Designing a minibinder against a DUF2087 domain

A surface that mixes exposed aromatic and aliphatic side chains with long, charged ones poses two problems at once: a binder has to cover the greasy part, and it has to accommodate the charges around it. That was the situation on this largely helical site of a DUF2087 domain-containing protein from Verrucomicrobiota, the target of an 86-residue minibinder. The structures and the effects on binding described here are a prediction model's presumably reasonable guesses, and none was measured.

Target sequence: MDETRIKRQMTREDQIRKEILFQLYAVRPIALSAGRIGRDAARERYDFTPVEVRREAEFLADEGLIARVDEPGTTGRLYRIHAAGVRHYERAISS

Starting binder: ENVDVTVRDLNSRIYPLPSDEALLLFVRIGVENVLEEYAEEEDDSPVVSRIIRLTVDGVEYVVAAYAFRDEDGRLEVVVNILRLRR

Predicted starting complex, target first:
Amino acid sequence: MDETRIKRQMTREDQIRKEILFQLYAVRPIALSAGRIGRDAARERYDFTPVEVRREAEFLADEGLIARVDEPGTTGRLYRIHAAGVRHYERAISS
Amino acid sequence: ENVDVTVRDLNSRIYPLPSDEALLLFVRIGVENVLEEYAEEEDDSPVVSRIIRLTVDGVEYVVAAYAFRDEDGRLEVVVNILRLRR
């Protein structure tokens, strides 16, 4: 089974979760908003909406792979990769 | 404008290692792109970021840069570099 076939079987939710983990891993230790994640994903031609990104980021946070970072006085929530998310992502890209 | 730049290798398992010339290119690209993003930023985000995929000699690398102002008002850029396996 090649990598192209595996990609074709991923759900949209799985694609969004992969993108969130990738971006948060790549910029660690800083936190990003769902909006910034979506804008950078759009540069790679993904059309993930901010609502979808926030929804999937909340799923990842509930699993403990990323952490919620709340800035006082803002309406936006930020996310930062958790140590468990780092280990998860590194297993996915190694070997 | 003077910009302080820090380079980090996020993945100690980068193989093959980029040449010094490729590394300098990655840093330049990261800095240029994130500073362009910083200049165009209309939000009040404390940090601006840009993530770029690059291929050199068939190997894909990721250049993830972020920019912010420190407490002295100096513009700081961090460039994180990692290799995507295959």

The starting binder laid its sheet across the target. Its Ile51, Arg53 and Val62 gathered around target Phe22, its Leu10, Ala64 and Leu82 covered target Ala26, and its Asn80 hydrogen-bonded to the target backbone at Ala26 and Arg28. Binder Val47 and Tyr66 rested against target Ile30, while binder Glu37 and Glu41 supplied salt bridges to the target's basic patch at Arg36 and Arg43. Each candidate was made from the running best and compared with it.

The first candidate, Val48Gln/Arg85Leu, ranked lower than the start. On the binder's second strand, Gln48 turned a glancing contact with target Arg36 into a hydrogen bond. At loop position 85, leucine only grazed target Ile93, as arginine had. An exposed hydrogen bond may earn little in competition with water, and valine generally suits a strand better than glutamine, but either change could have caused the loss.

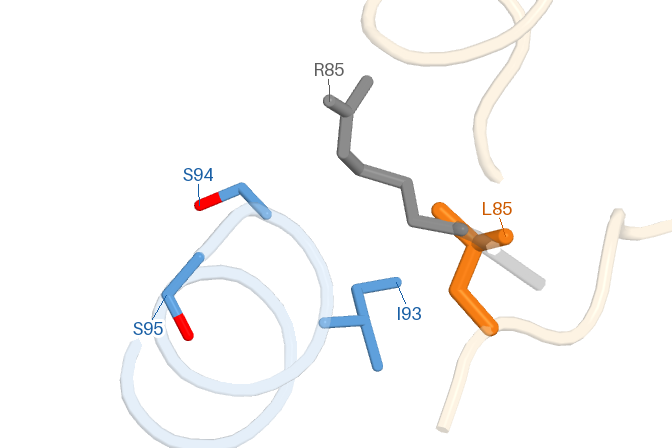
Arg85Leu near target Ile93, Ser94 and Ser95, with the old side chain in gray, the new one in orange and the target's residues in blue. Here and below, any dashes link polar atoms that lie close in one sampled model; a bond that most other predictions lack is treated as absent in the text.

Asn11Asp, in a binder loop, was disfavored by the calculation. The asparagine had brushed target Tyr25 and Ile93, whereas the aspartate kept no lasting contact. The two are nearly the same shape, so the likely cost was placing a strongly hydrated negative charge beside largely nonpolar neighbors.

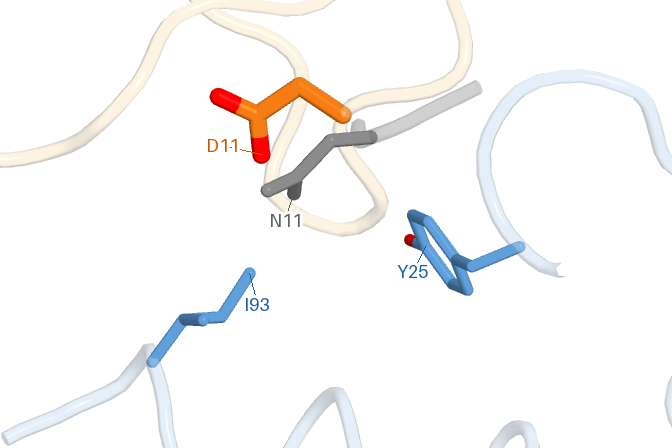
Asn11Asp, shown with target Tyr25 and Ile93.

With Leu10Gln, predicted affinity was essentially unchanged, and the starting design remained the running best. This loop leucine had leaned on target Ala26. Glutamine instead lay along target Arg28 and hydrogen-bonded to both its side chain and its backbone, apparently an even trade of nonpolar contact for polar.

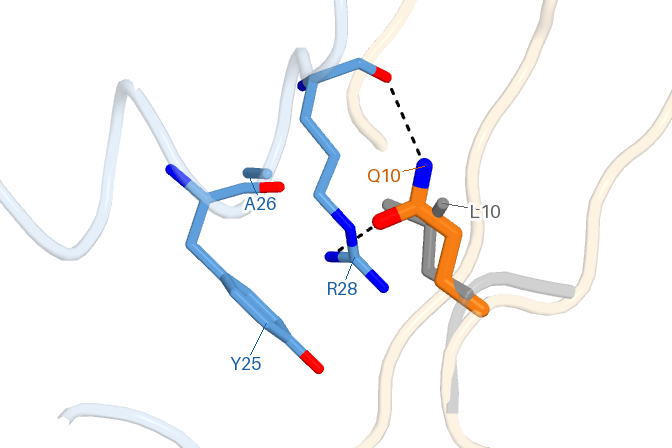
Leu10Gln beside target Tyr25, Ala26 and Arg28.

Ile14Leu/Arg85Pro, a pair of loop changes, was predicted to boost binding and became the running best. Ile14 had made no consistent contact, but Leu14 reached target Glu90, and Pro85 settled against target Ile93, which arginine had only skimmed. Moving the side-chain branch outward may have helped at 14, and a compact, rigid ring is a plausible partner for isoleucine. The credit could not be divided, and both changes were carried forward.

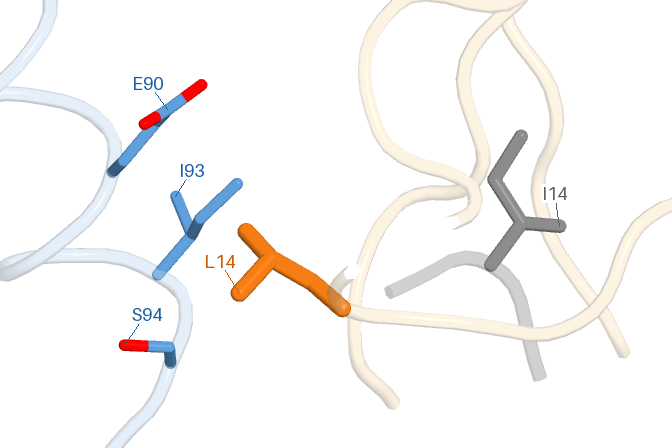
Ile14Leu with target Glu90, Ile93 and Ser94, the old binder superposed on the new pose.

Arg50Leu, on the second strand, lowered the predicted affinity. The binder's arginine had lain against target Arg43, with the two positive charges close together. Leucine removed that apparent repulsion but lost touch with the target. A new backbone hydrogen bond from binder Ser49 to target Arg36, and contact between binder Leu84 and target Phe22, did not compensate. Arginines can stack, especially with carboxylates nearby, so this pairing may have been more useful than its charges suggested.

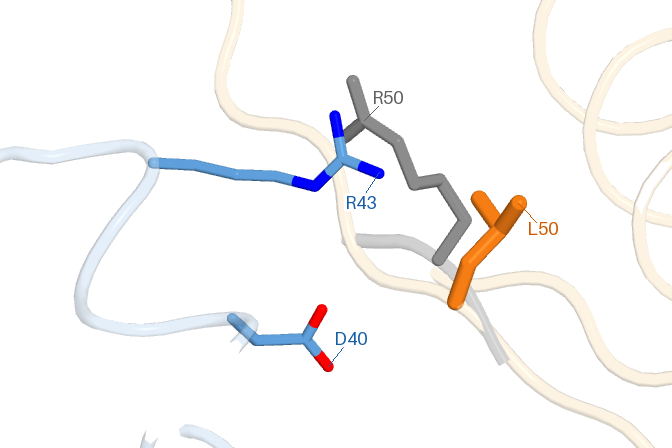
Arg50Leu opposite target Asp40 and Arg43.

Leu10Ala was predicted to destabilize the complex. In the running best, Leu10 covered target Tyr25 and Ala26, and its backbone hydrogen-bonded to that tyrosine. Alanine retained only faint contact with target Tyr25 and Arg28. Since glutamine had been tolerated earlier, the position seemed to need reach more than strictly hydrophobic character.

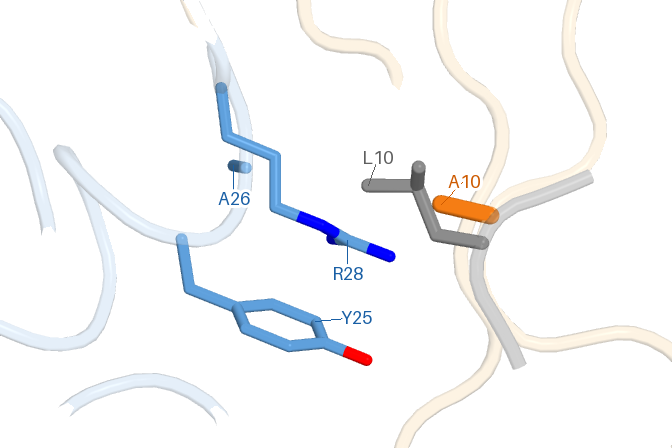
Leu10Ala, with target Tyr25, Ala26 and Arg28 drawn.

Leu82Ala, on the fourth strand, ranked about level with the running best and was not kept. The shorter side chain gave up leucine's contacts with target Tyr25 and Ala26, while binder Leu10 picked up contact with target Arg28. Either that adjustment made up the difference, or Leu82 had contributed little despite its place in the interface.

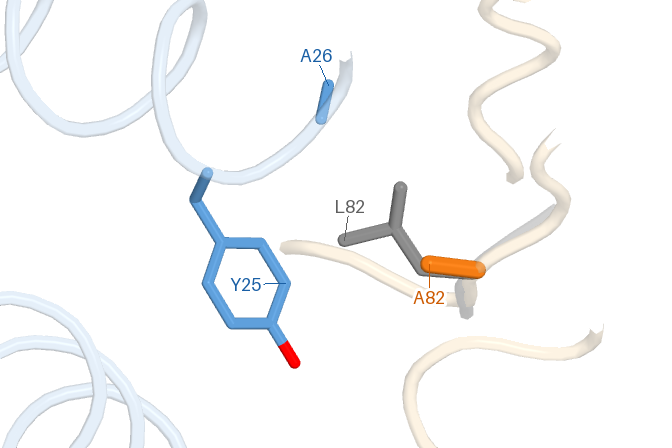
Leu82Ala facing target Tyr25 and Ala26.

The calculation strongly disfavored Arg13Gln/Ile51Glu. The binder could no longer be placed reliably on the target, so there were no new contacts to interpret. Beforehand, loop residue Arg13 had lacked a stable partner, whereas Ile51 on the second strand had nestled among target Phe22, Gln23, Val27 and Asp40. Putting a carboxylate into that partly hydrophobic niche, next to an aspartate, was the more likely cause, although it was not tested alone.

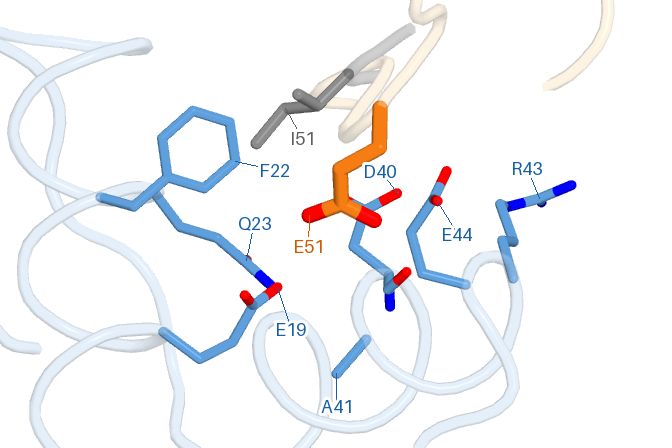
Ile51Glu, with the variant overlaid on the earlier design's pose, among target residues including Glu19, Phe22, Gln23 and Asp40.

Pro85Trp ranked lower. Where proline had rested on target Ile93, tryptophan touched both Ile93 and Ser94 and hydrogen-bonded to the Ile93 backbone. Elsewhere, the backbone of binder Ile51 gained a hydrogen bond to target Asp40, and binder Leu84 met target Phe22. However, binder Asn80 lost its bond to the backbone of target Arg28. The bulky ring may have shifted the binder, buying contact at the edge at the expense of a more valuable bond from the sheet.

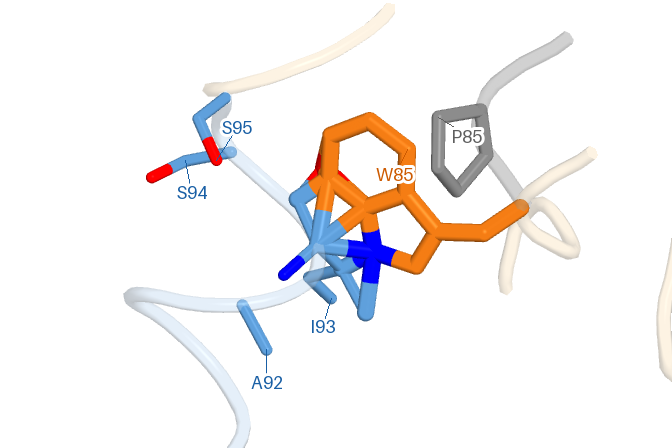
Pro85Trp alongside target Ala92, Ile93, Ser94 and Ser95.

Predicted affinity decreased sharply with Ala64Pro, on the third strand. Proline still sat against target Ala26, as alanine had, but the hydrogen bond from binder Asn80 to the backbone of target Arg28 disappeared here too. Proline has no amide hydrogen to offer a neighboring strand and restricts the backbone's angles, so it probably distorted the sheet that presents the binding residues.

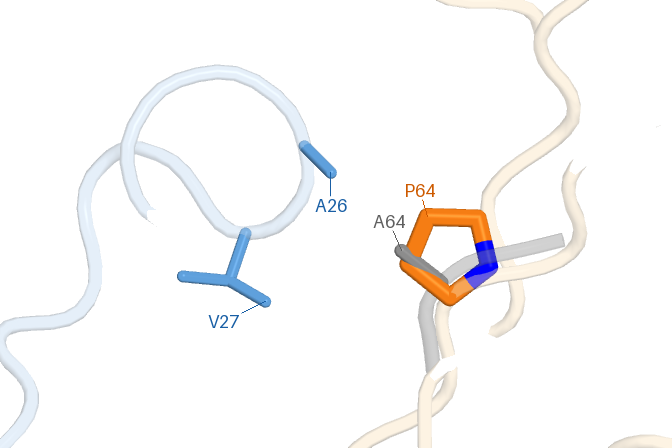
Ala64Pro next to target Ala26 and Val27.

Val62Tyr/Leu82Lys ranked far lower, and no trustworthy arrangement of the complex emerged. On the third strand, Val62 had abutted target Phe22, and on the fourth, Leu82 had covered target Tyr25 and Ala26. Tyrosine may have been too large for the space beside the phenylalanine, and lysine may have brought a charge where it could not stay hydrated. Either or both could account for the result.

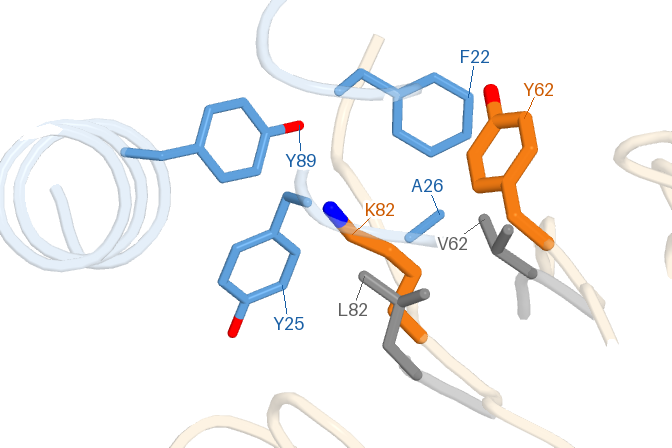
Val62Tyr/Leu82Lys with target Phe22, Tyr25, Ala26 and Tyr89.

Leu14Phe/Arg50Asn was predicted to diminish binding greatly. Locally, both changes looked harmless: Phe14 kept leucine's contact with target Glu90 and added Ser94, while Asn50 replaced the like-charge pairing with a hydrogen bond to target Arg43. Binder Val48, Ser49 and Leu82 also found contacts with target Val27, Arg36 and Phe22, respectively. But binder Glu37 lost its salt bridges to target Arg36 and Arg43, and binder Glu41 lost its bridge to Arg36. Losing that network was a plausible cause, though it could not be assigned to one change.

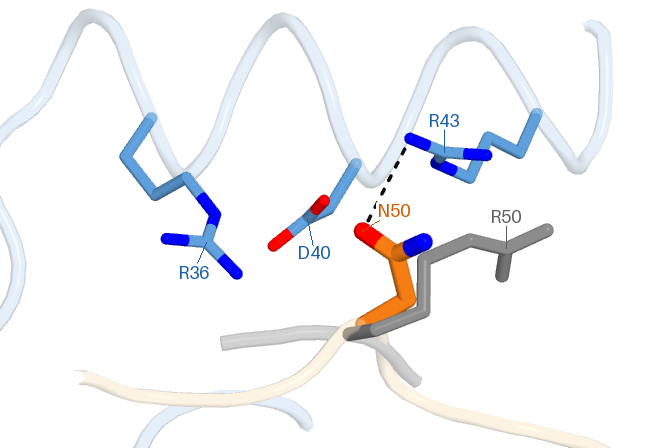
Arg50Asn near target Arg36, Asp40 and Arg43.

Leu82His was favored by the calculation and joined Leu14 and Pro85 in the running best. Histidine preserved leucine's contacts with target Tyr25 and Ala26, extended to target Phe22 and Tyr89, and hydrogen-bonded to the latter. Binder Leu84 also came to rest on target Ile93. A flat ring with polar nitrogens seems well matched to this aromatic cluster. That would also explain why alanine had cost nothing evident, since leucine had not been making full use of the site.

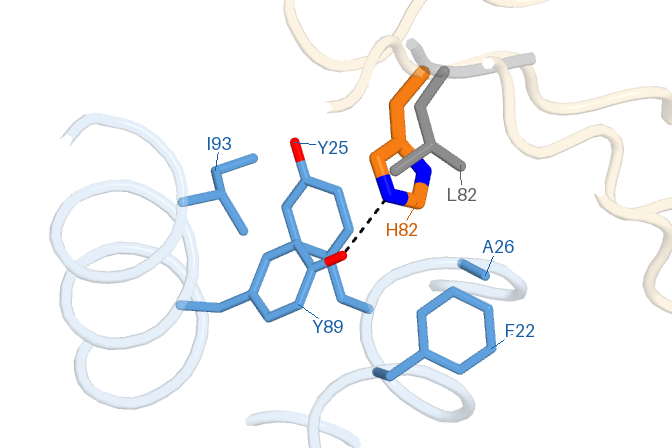
Leu82His among target Phe22, Tyr25, Ala26, Tyr89 and Ile93.

Ile51Val/Glu76Gln ranked below this new running best. Valine stayed against target Phe22 and touched Ala26, but let go of target Gln23 and Val27. Binder position 76, on the fourth strand, had no persistent target contact as either residue. A salt bridge that binder Arg13 had by now formed with target Glu90 was also lost, for no reason apparent from the local contacts.

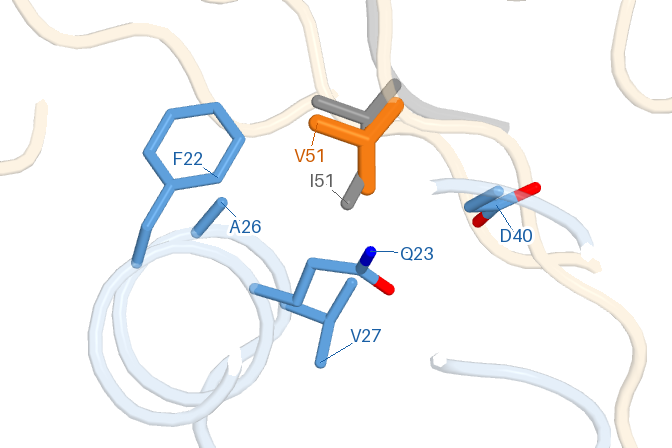
Ile51Val from the paired change, with target Phe22, Gln23, Ala26, Val27 and Asp40.

Ile51Val on its own also decreased the predicted affinity, so the change at 76 was not needed to produce a loss. Of isoleucine's target partners, valine kept only Phe22, and a new contact between binder Ala64 and target Val27 did not make up for it. Both side chains are hydrophobic and suit a strand, which suggests that isoleucine's extra carbon mattered for filling the niche.

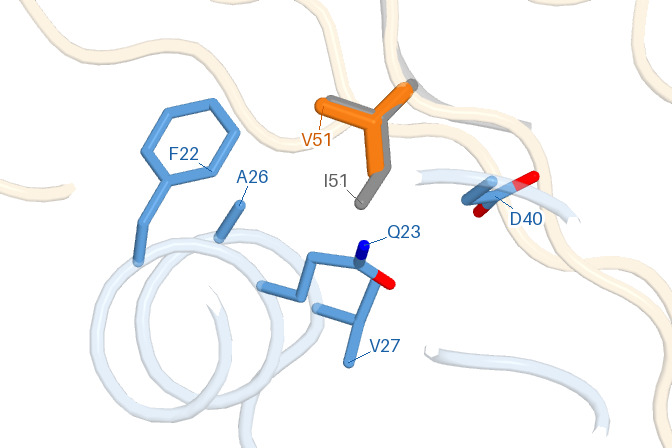
Ile51Val as a single change, with target Phe22, Gln23, Ala26, Val27 and Asp40.

Ser49Trp, on the second strand, was predicted to destabilize the complex. Serine had been only just within reach of target Val27, Ile30 and Leu32, while tryptophan pressed against all of them and target Arg36 as well. Meanwhile, binder Arg53 lost its salt bridge to target Glu19. As at position 85, making room for a large ring may have disturbed an interaction elsewhere.

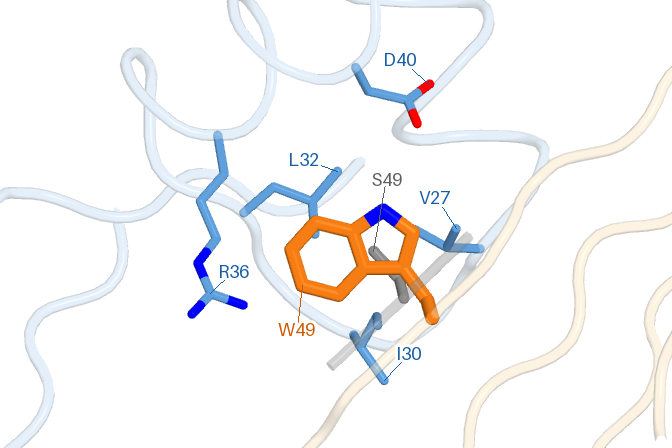
Ser49Trp beside target Val27, Ile30, Leu32, Arg36 and Asp40.

The best design overall carried Ile14Leu/Leu82His/Arg85Pro. It ranked far higher than the start, and its interface was predicted with confidence.

Final binder: ENVDVTVRDLNSRLYPLPSDEALLLFVRIGVENVLEEYAEEEDDSPVVSRIIRLTVDGVEYVVAAYAFRDEDGRLEVVVNIHRLPR

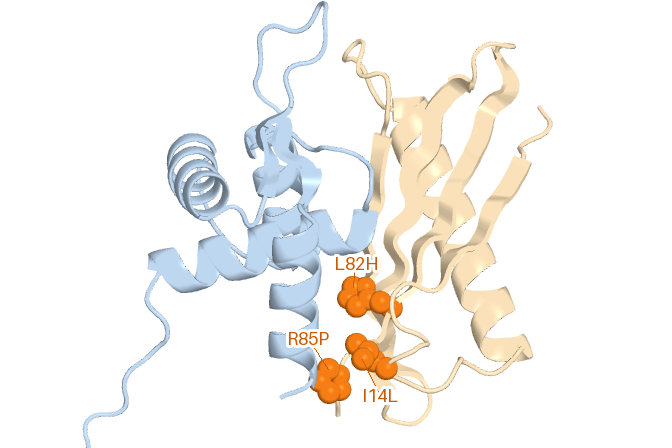
The whole final complex, with the target in pale blue, the binder in pale orange and the side chains that differ from the start as orange spheres.

Against this target, the predictions favor an undistorted sheet fitted closely over target Phe22, Tyr25, Ala26 and Val27. On the binder, that means a full-sized isoleucine at 51, compact nonpolar residues at 62 and 64, and histidine at 82, whose polar ring can reach target Tyr89. Binder position 10 needs a side chain with reach, such as leucine or glutamine. Leucine at 14 and proline at 85, favored as a pair, extend the interface onto target Glu90 and Ile93.

Around that center, the higher-ranking designs kept binder Asn80 bonded to the target backbone and binder Arg50 alongside target Arg43. The best also paired binder Glu37, Glu41, Arg13 and Arg53 with target Arg43, Arg36, Glu90 and Glu19, respectively. The predictions argue against proline in the strand at 64, shorter side chains at 10 or 51, aspartate at 11 and tryptophan at 49 or 85. Less certainly, because the changes came in pairs, they argue against new charge or bulk over the hydrophobic center. Added contacts were generally not favored when they came at the cost of existing salt bridges or hydrogen bonds to the target backbone.